The target, a bacterial sulfurtransferase: MSDAPIDQNTGLPEDYGFREEDEITPRETKRRLDASDGLVVIDCREDDELQTSKLDQAVHIPLGRLVNEVDDVADDLPSGKDTPTVILCRTGRRSLMAALALRRMGFTDIKSVAGGIDLWARDIDTTLKRY

The starting design, an 85-residue minibinder: SPVAELEAAKDELLRNAPPDDGMGVFLALQREWGRIRRAIRREYGEEEAARLLAEVNDAFDRAAAEIIRLSREIEEEQERRRRGQ

Modelled complex:
């Protein structure tokens, strides 16, 4: 996808239009996962995409199920719709739509992972295969 | 081509969808993108498939960004109408 240089202070491509109200960086996501502070990462990609690469810590819930079965999804989360939740996709577009939709449906602490697994593969875990 | 096929699907979906159903358009486009990815893998050798997949994945990202932009514009217009009544 984008190969613009990564700003070493933020971990975002130099021209990335980061929106703090809707997005979280891969570095902050990693920090929170390492701290075990209750953050849930939902991977909303399709099944075939996970065959290329995936984050083992993420819960896989394809986008269609995520947005069409919100109450069932929330019931499986530790604090329901109050669970601190971030959504991950390939490059951050699908997950942004999902985060905005779930927020409208009552999620109180939800953001999209900026740059998706693609940026994660560039800046956090270079062993992951990009596509 | 796969890119042209995806772009045509995006245009058709946007032409036919209710203006405030951005998520529905997004889900339908993702379904078409998946179908196109599978067809590429079946129809081409590994090297050419990788090239075509990269191109069609970039096309999906561009279409997704357009759908997001349009969805925000429609939501802002609807909010103005509610407040302006």
């Amino acid at each position: 996808m984008s190969d613009a240089p990564i700003d070493q202070n933020t971990g975002l491509p130099e021209d990335y239009g980061f929106r703090e109200e809707d997005e979280i960086t891969p570095r902050e996501t990693k920090r929170r996962l390492d701290a075990s502070d209750g953050l849930v990462v939902i991977d909303c990609r399709e099944d075939d995409e996970l065959q290329t690469s995936k984050l083992d810590q993420a819960v896989h819930i394809p986008l269609g199920r995520l947005v069409n079965e919100v109450d069932d999804v929330a019931d499986d989360l530790p604090s329901g719709k109050d669970t601190p939740t971030v959504i991950l996709c390939r490059t951050g577009r699908r997950s942004l739509m999902a985060a905005l939709a779930l927020r409208r449906m009552g999620f109180t602490d939800i953001k999209s992972v900026a740059g998706g697994i693609d940026l994660w593969a560039r800046d956090i875990d270079t062993t992951l295969k990009r596509y | 081509s796969p890119v042209a096929e995806l772009e045509a699907a995006k245009d058709e979906l946007l032409r036919n969808a209710p203006p405030d159903d951005g998520m529905g358009v997004f889900l339908a486009l993702q379904r078409e993108w998946g179908r196109i990815r599978r067809a590429i893998r079946r129809e081409y050798g590994e090297e050419e498939a990788a090239r075509l997949l990269a191109e069609v994945n970039d096309a999906f990202d561009r279409a997704a960004a357009e759908i997001i932009r349009l969805s925000r514009e429609i939501e802002e217009e609807q909010e103005r109408r509610r407040r302006g009544q």

The site had an acidic edge (Glu46, Asp48, Glu49), a hydrophobic patch (Leu63, Val67, Leu96, Met97) and a cluster of arginines (Arg90, Arg93, Arg94). The binder met it with its second and third helices. All structures and binding effects here were computed from models of the interface, and none was measured. Each step made one or two swaps in the parent sequence, meaning the best design up to that point.

The first step changed Met23 to Tyr and Gln30 to Asp in the binder's second helix. Met23 had rested on target Val67 and Met97, while Gln30 had hydrogen-bonded to target Glu46 and Arg94. With these swaps, the design ranked far below the parent sequence in predicted binding. Tyr23 traded target Met97 for Ala101, and Asp30 lost both hydrogen bonds and placed its negative charge beside Glu46. Either change could have been responsible.

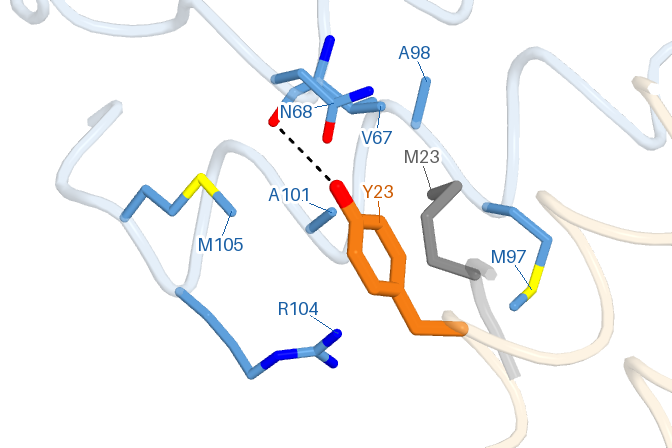
Met23 to Tyr near target Val67, Met97 and Ala101, with the old side chain gray, the new one orange and target residues blue. Throughout, dashed lines are the polar contacts of just the one model drawn; some don't hold up in repeat predictions, and the text doesn't count them.

Next, Arg37 to Glu replaced a second-helix residue that had formed a salt bridge with target Asp48. The modelled interaction suffered badly. Glu37 found no stable partner, and binder Arg41 also lost its bridge to Asp48. The acidic edge probably repelled the new carboxylate.

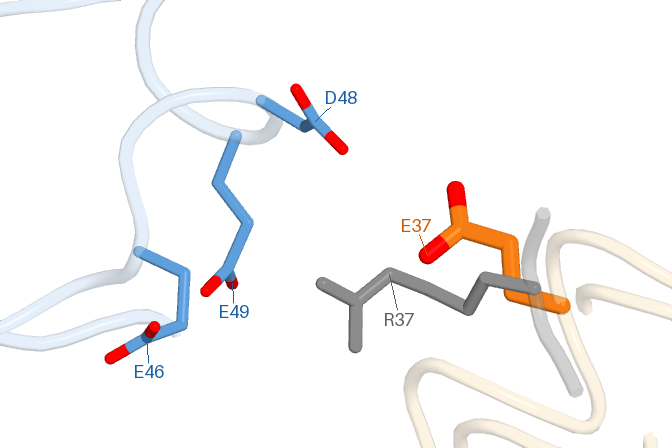
Arg37 to Glu beside target Glu46, Asp48 and Glu49.

Gln30 to Asn and Arg37 to Tyr then altered the binder's links to target Glu46, Arg94 and Asp48 together. Given both, the binder was expected to bind far worse. Asn30 kept both hydrogen bonds, but Tyr37 lay against target Tyr131, and binder Arg38 took over Asp48 from Arg37 and Arg41. Losing the original salt bridges was a plausible cause.

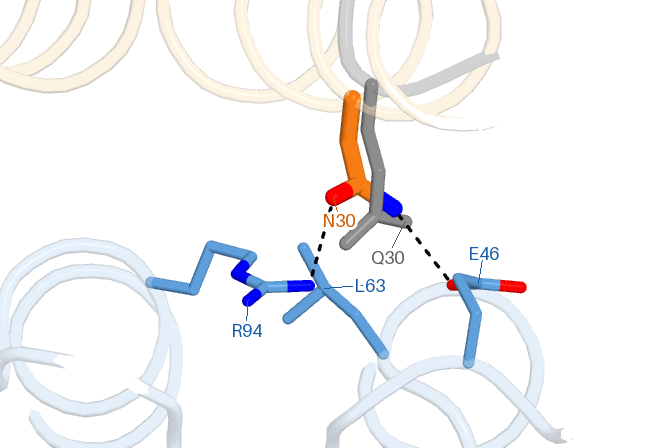
Gln30 to Asn among target Glu46, Leu63 and Arg94.

On the third helix, Asp61 to Met came with Ala65 to Gln. Asp61 had paired with target Arg90 and hydrogen-bonded to Thr91, while Ala65 had only grazed target Arg93. Predicted binding after these swaps was greatly reduced. The complex could not be modelled reliably, so there were no new contacts to interpret.

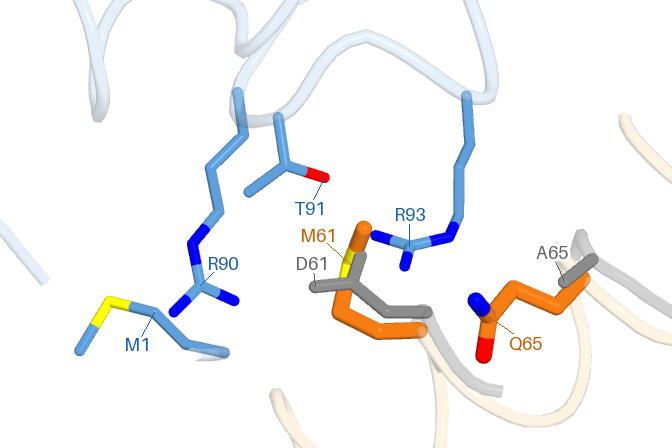
Asp61 to Met and Ala65 to Gln near target Arg90, Thr91 and Arg93.

Phe26 to Tyr added a hydroxyl to a second-helix ring that had lain against target Arg93, Arg94 and Met97. The computed effect on binding was strongly unfavorable. Tyr26 exchanged Arg93 for target Leu63 and hydrogen-bonded to the Arg94 backbone. These contacts did not explain the loss, though burying a hydroxyl can cost more than its hydrogen bond repays.

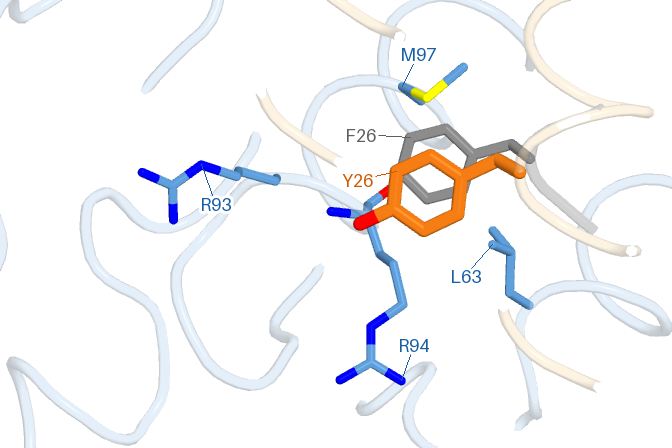
Phe26 to Tyr among target Leu63, Arg93, Arg94 and Met97.

Asp61 to Asn removed the charge facing target Arg90, and Ala64 to Gln lengthened a third-helix side chain touching target Arg93. With both in the binder, predicted affinity roughly held, and the parent sequence was retained. Asn61 lost the salt bridge but hydrogen-bonded to target Thr91 and Arg93, while Gln64 stayed against Arg93. The swaps could have been individually neutral or could have offset each other.

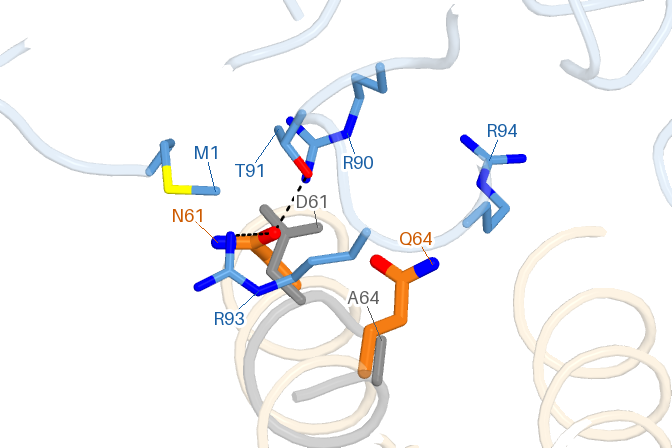
Asp61 to Asn and Ala64 to Gln near target Arg90, Thr91, Arg93 and Arg94.

Leu27 to Tyr changed a second-helix contact with target Leu63. The variant ranked far below the parent sequence as a predicted binder. Tyr27 sat against target Gly64 instead, suggesting that the larger ring could not reproduce the fit between two leucines.

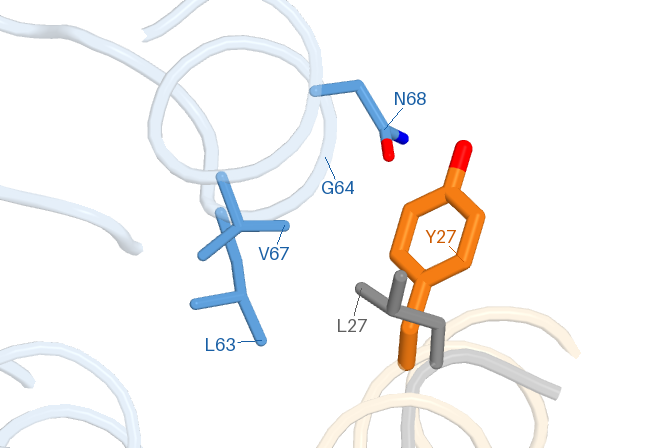
Leu27 to Tyr beside target Leu63, Gly64 and Val67.

Asn57 to Glu put an acid on the third helix, where Asn57 had touched target Arg90 and made a backbone hydrogen bond with it. The computed interaction suffered heavily. Glu57 kept that bond and added a salt bridge to Arg90, but also came close to target Glu49. That repulsion, or the cost of partly burying a charge, may have outweighed the new bridge.

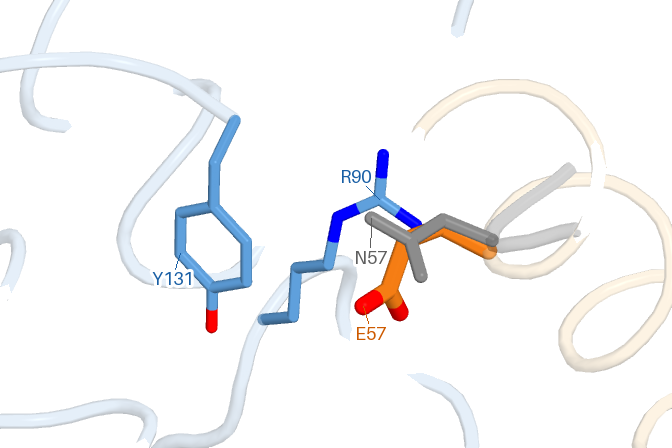
Asn57 to Glu near target Arg90 and Tyr131.

Trp33 to Glu replaced a second-helix ring that had leaned on target Glu49 and Arg94. With this swap, the binder was expected to bind much more weakly. Glu33 made no lasting contact, and binder Gln30 lost its hydrogen bond to Arg94. A small acid was probably a poor substitute for a broad aromatic surface beside the acidic edge.

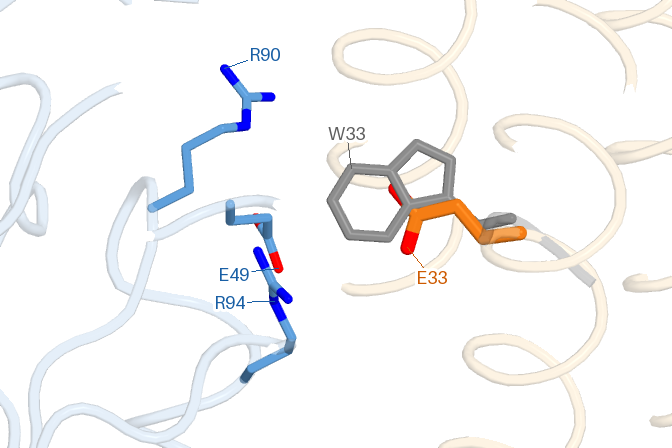
Trp33 to Glu near target Glu49, Arg90 and Arg94.

Farther along that helix, Arg41 to Tyr removed one of the salt bridges to target Asp48. Predicted binding was about unchanged, and the swap was not kept. Tyr41 had no persistent target contact, which suggested that the Arg41 bridge was dispensable while binder Arg37 remained.

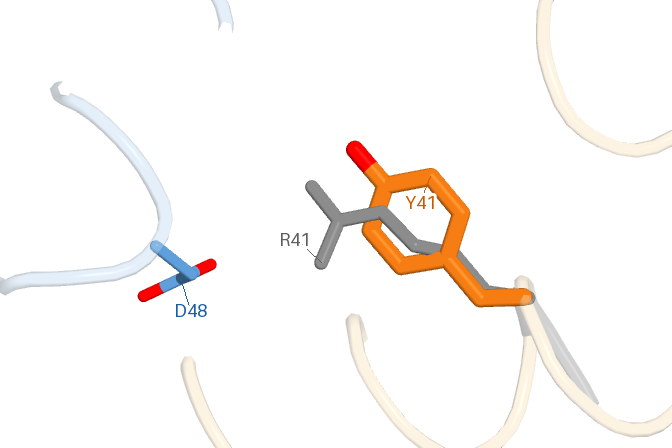
Arg41 to Tyr beside target Asp48.

Ala64 to Gln was then tried alone, at the binder's small contact with target Arg93. The computed verdict on binding was favorable, and this variant became the parent sequence. Gln64 still touched Arg93 and now hydrogen-bonded to the backbone of target Arg94, while binder Asp61 switched its salt bridge from Arg90 to Arg93. The longer reach probably helped, and the earlier pairing with Asn61 had apparently cancelled the benefit.

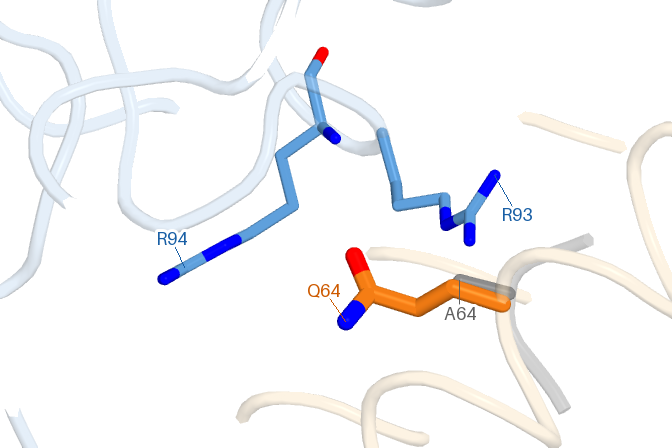
Ala64 to Gln beside target Arg93 and Arg94.

Ile68 to Lys introduced a charge where the third helix had nestled against target Arg93, Leu96 and Met97. Predicted affinity fell sharply. Lys68 lost those contacts and lay near the positive charge of target Arg19, and binder Asn57 and Asp61 lost hydrogen bonds. The position appeared to need a hydrophobic side chain.

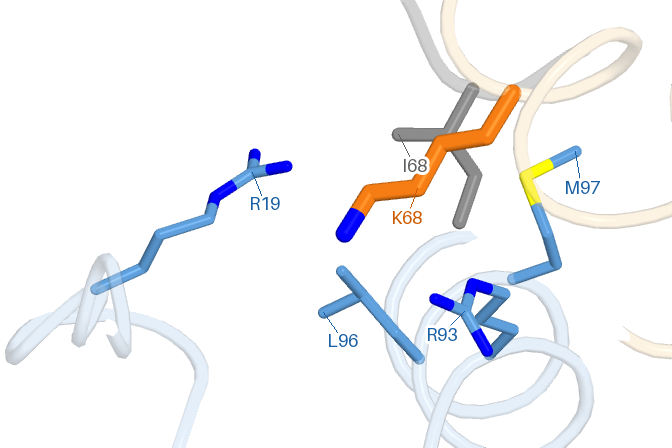
Ile68 to Lys among target Arg19, Arg93, Leu96 and Met97.

The next step combined Asn57 to Glu, opposite target Arg90, with Arg72 to Tyr, where the third helix had touched target Arg19 despite their like charges. The design ranked far below the parent sequence in modelled binding. Glu57 again bridged to Arg90, while Tyr72 touched target Arg19 and Leu100 and hydrogen-bonded to Asp22. Nothing there explained the drop, but Glu57 was suspect given its earlier result alone.

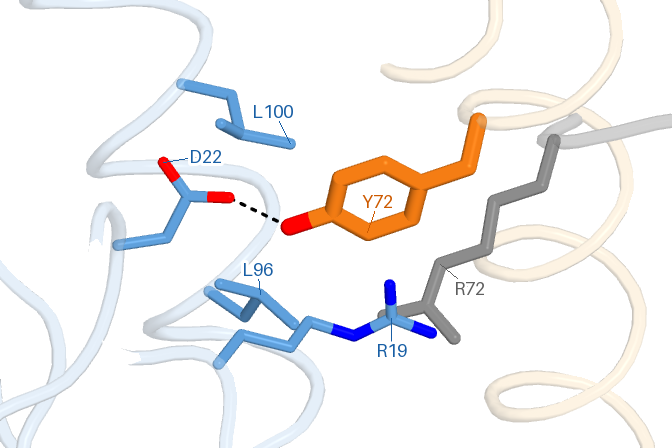
Arg72 to Tyr near target Arg19, Asp22 and Leu100.

Gln85 to Glu changed the binder's C-terminal residue, which had made no regular contact with the target. The predicted interaction was essentially unaffected, and the parent sequence stayed. Glu85 was equally unengaged, presumably too distant for its charge to matter.

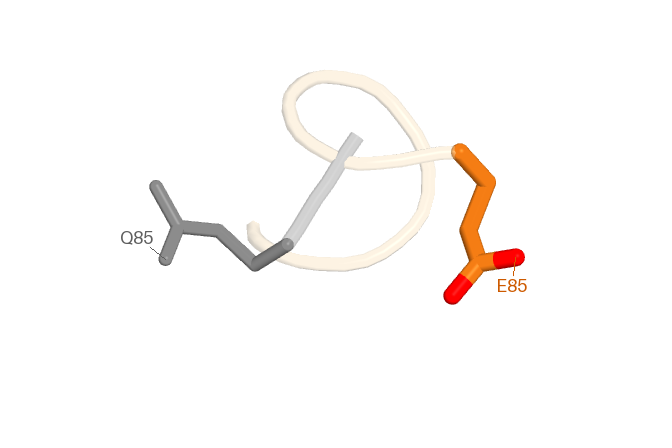
Gln85 to Glu, with the old binder laid onto the new pose and no target residue near enough to draw.

Gln30 to His and Arg72 to Gln replaced, respectively, the hydrogen-bond partner of target Glu46 and Arg94 and the neighbor of target Arg19. Given this pair, the binder was expected to bind far worse. Gln72 still touched Arg19 without the repulsion, whereas His30 lay on target Leu63 and Arg94 with neither hydrogen bond. Binder Met23 and Phe26 also changed partners. Position 30 seemed the likelier cause, although it was not tested alone.

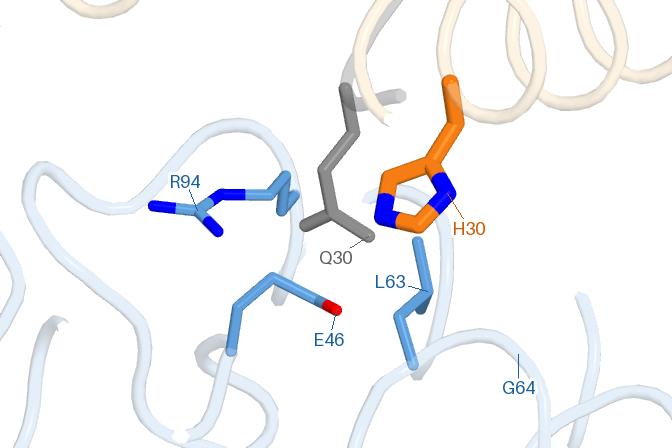
Gln30 to His among target Glu46, Leu63 and Arg94.

Arg37 to Tyr, now by itself, revisited the salt bridge to target Asp48. Computed binding afterward was much reduced. Tyr37 only brushed target Asp48 and Thr52, and binder Arg38 again replaced Arg41 at Asp48. A neighboring arginine apparently could not make up for the charge lost at position 37.

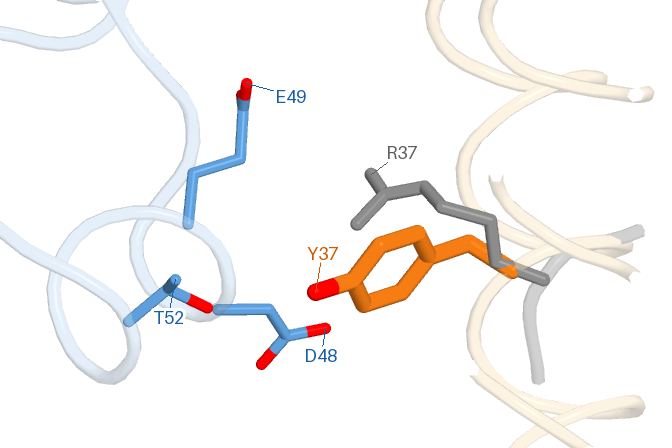
Arg37 to Tyr near target Asp48, Glu49 and Thr52.

Asp58 to Met and Asp61 to Asn removed two acids from the third helix. Asp58 had skimmed target Met1 and Arg90, while Asp61 had hydrogen-bonded to target Thr91 and paired with Arg93. The prediction for binding was strongly unfavorable. Met58 held no contact, and Asn61 merely touched Thr91. Less negative charge opposite the arginine cluster was a likely reason.

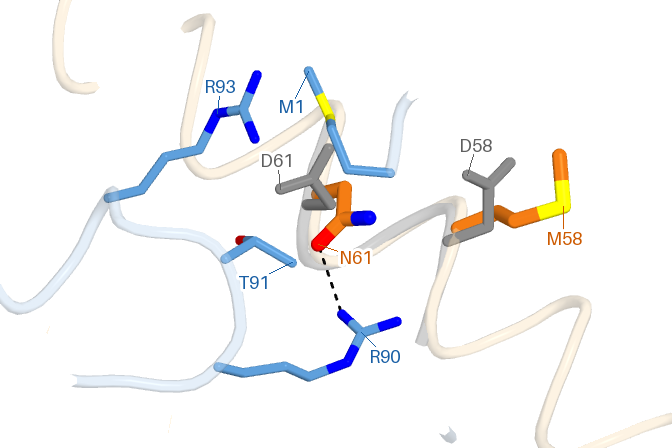
Asp61 to Asn and Asp58 to Met near target Met1, Arg90, Thr91 and Arg93.

Tyr44 to His, in a binder loop with no stable target contact, accompanied Gln64 to Leu, where glutamine had touched target Arg93 and bonded to the Arg94 backbone. Predicted affinity rose, and both swaps entered the parent sequence. Leu64 lay against both arginines, and the binder shifted, carrying its Met23 from target Leu63 and Val67 to Leu100, Ala101 and Arg104. Leucine may have suited the arginines' hydrocarbon stems. His44 remained unengaged, but its contribution was not separated out.

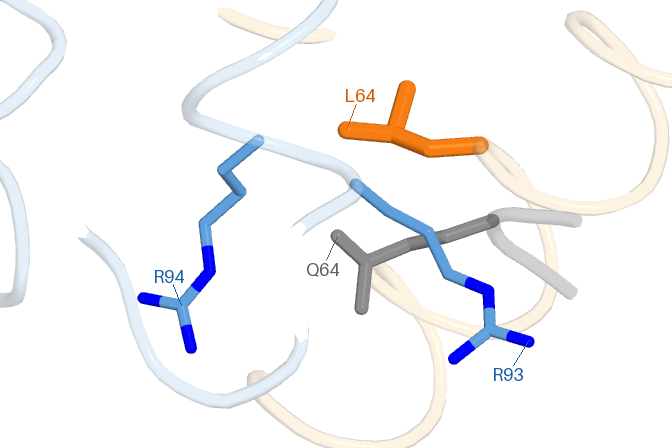
Gln64 to Leu beside target Arg93 and Arg94.

Gln30 to Ser and Arg37 to Tyr followed. In the shifted pose, Gln30 had rested on target Leu63 and Val67, and Arg37 had bridged target Glu46 and Asp48. With these swaps, the design ranked below the parent sequence in predicted binding. Ser30 scarcely reached Leu63, Tyr37 touched Glu46 and hydrogen-bonded to Asp48, and binder Asn57 lost its own bond to Asp48. Looser packing and the lost charge may both have contributed.

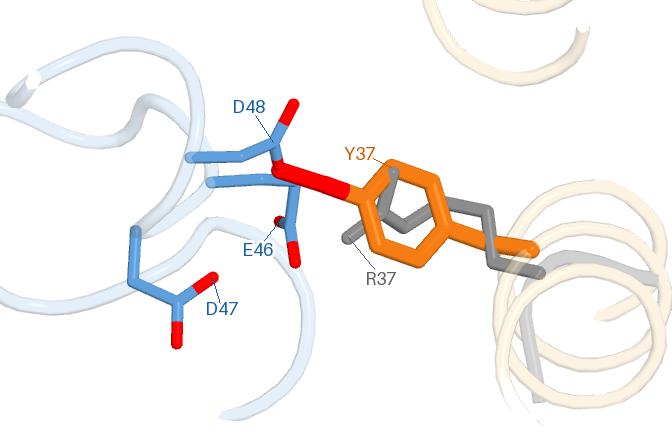
Arg37 to Tyr beside target Glu46, Asp47 and Asp48.

The best design carried Tyr44 to His and Ala64 to Leu, the latter by way of Gln. It ranked far above the start in predicted binding, with a confidently modelled interface.

Its sequence: SPVAELEAAKDELLRNAPPDDGMGVFLALQREWGRIRRAIRREHGEEEAARLLAEVNDAFDRALAEIIRLSREIEEEQERRRRGQ

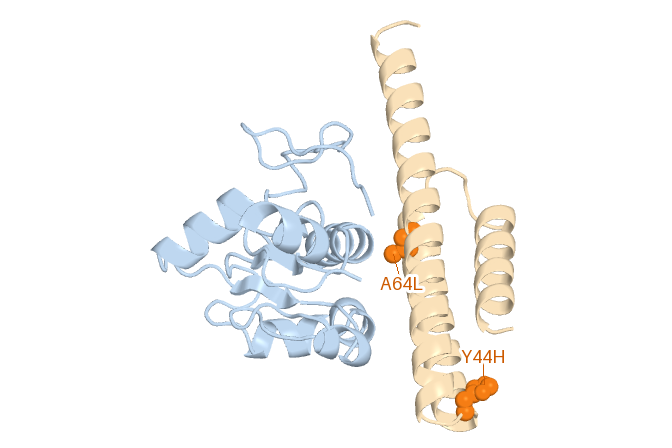
The final complex, with the target pale blue, the binder pale orange and the side chains that differ from the start as orange spheres.

Overall, the predictions favored a hydrophobic center flanked by complementary charges. Binder Phe26, Leu27, Trp33 and Ile68 together covered target Leu63, Val67, Leu96 and Met97 in the final model, with binder Met23 extending the packing. Position 64 did better with Gln than Ala, and better again with Leu, tested only alongside His44. At the acidic edge the predictions favored binder Arg37, and opposite the arginine cluster they favored keeping binder Asp58 and Asp61. The evidence for those two acids, and for retaining binder Gln30, came from paired swaps.

Binder positions 41 and 85 each tolerated the one swap tried. The predictions argued against Tyr at 26 or 27, Glu at 33 or 57, Lys at 68, and Glu or Tyr at 37. They also gave reason to distrust a new polar contact on its own, since Tyr26 gained a hydrogen bond and Glu57 a salt bridge, yet both were predicted to bind far worse.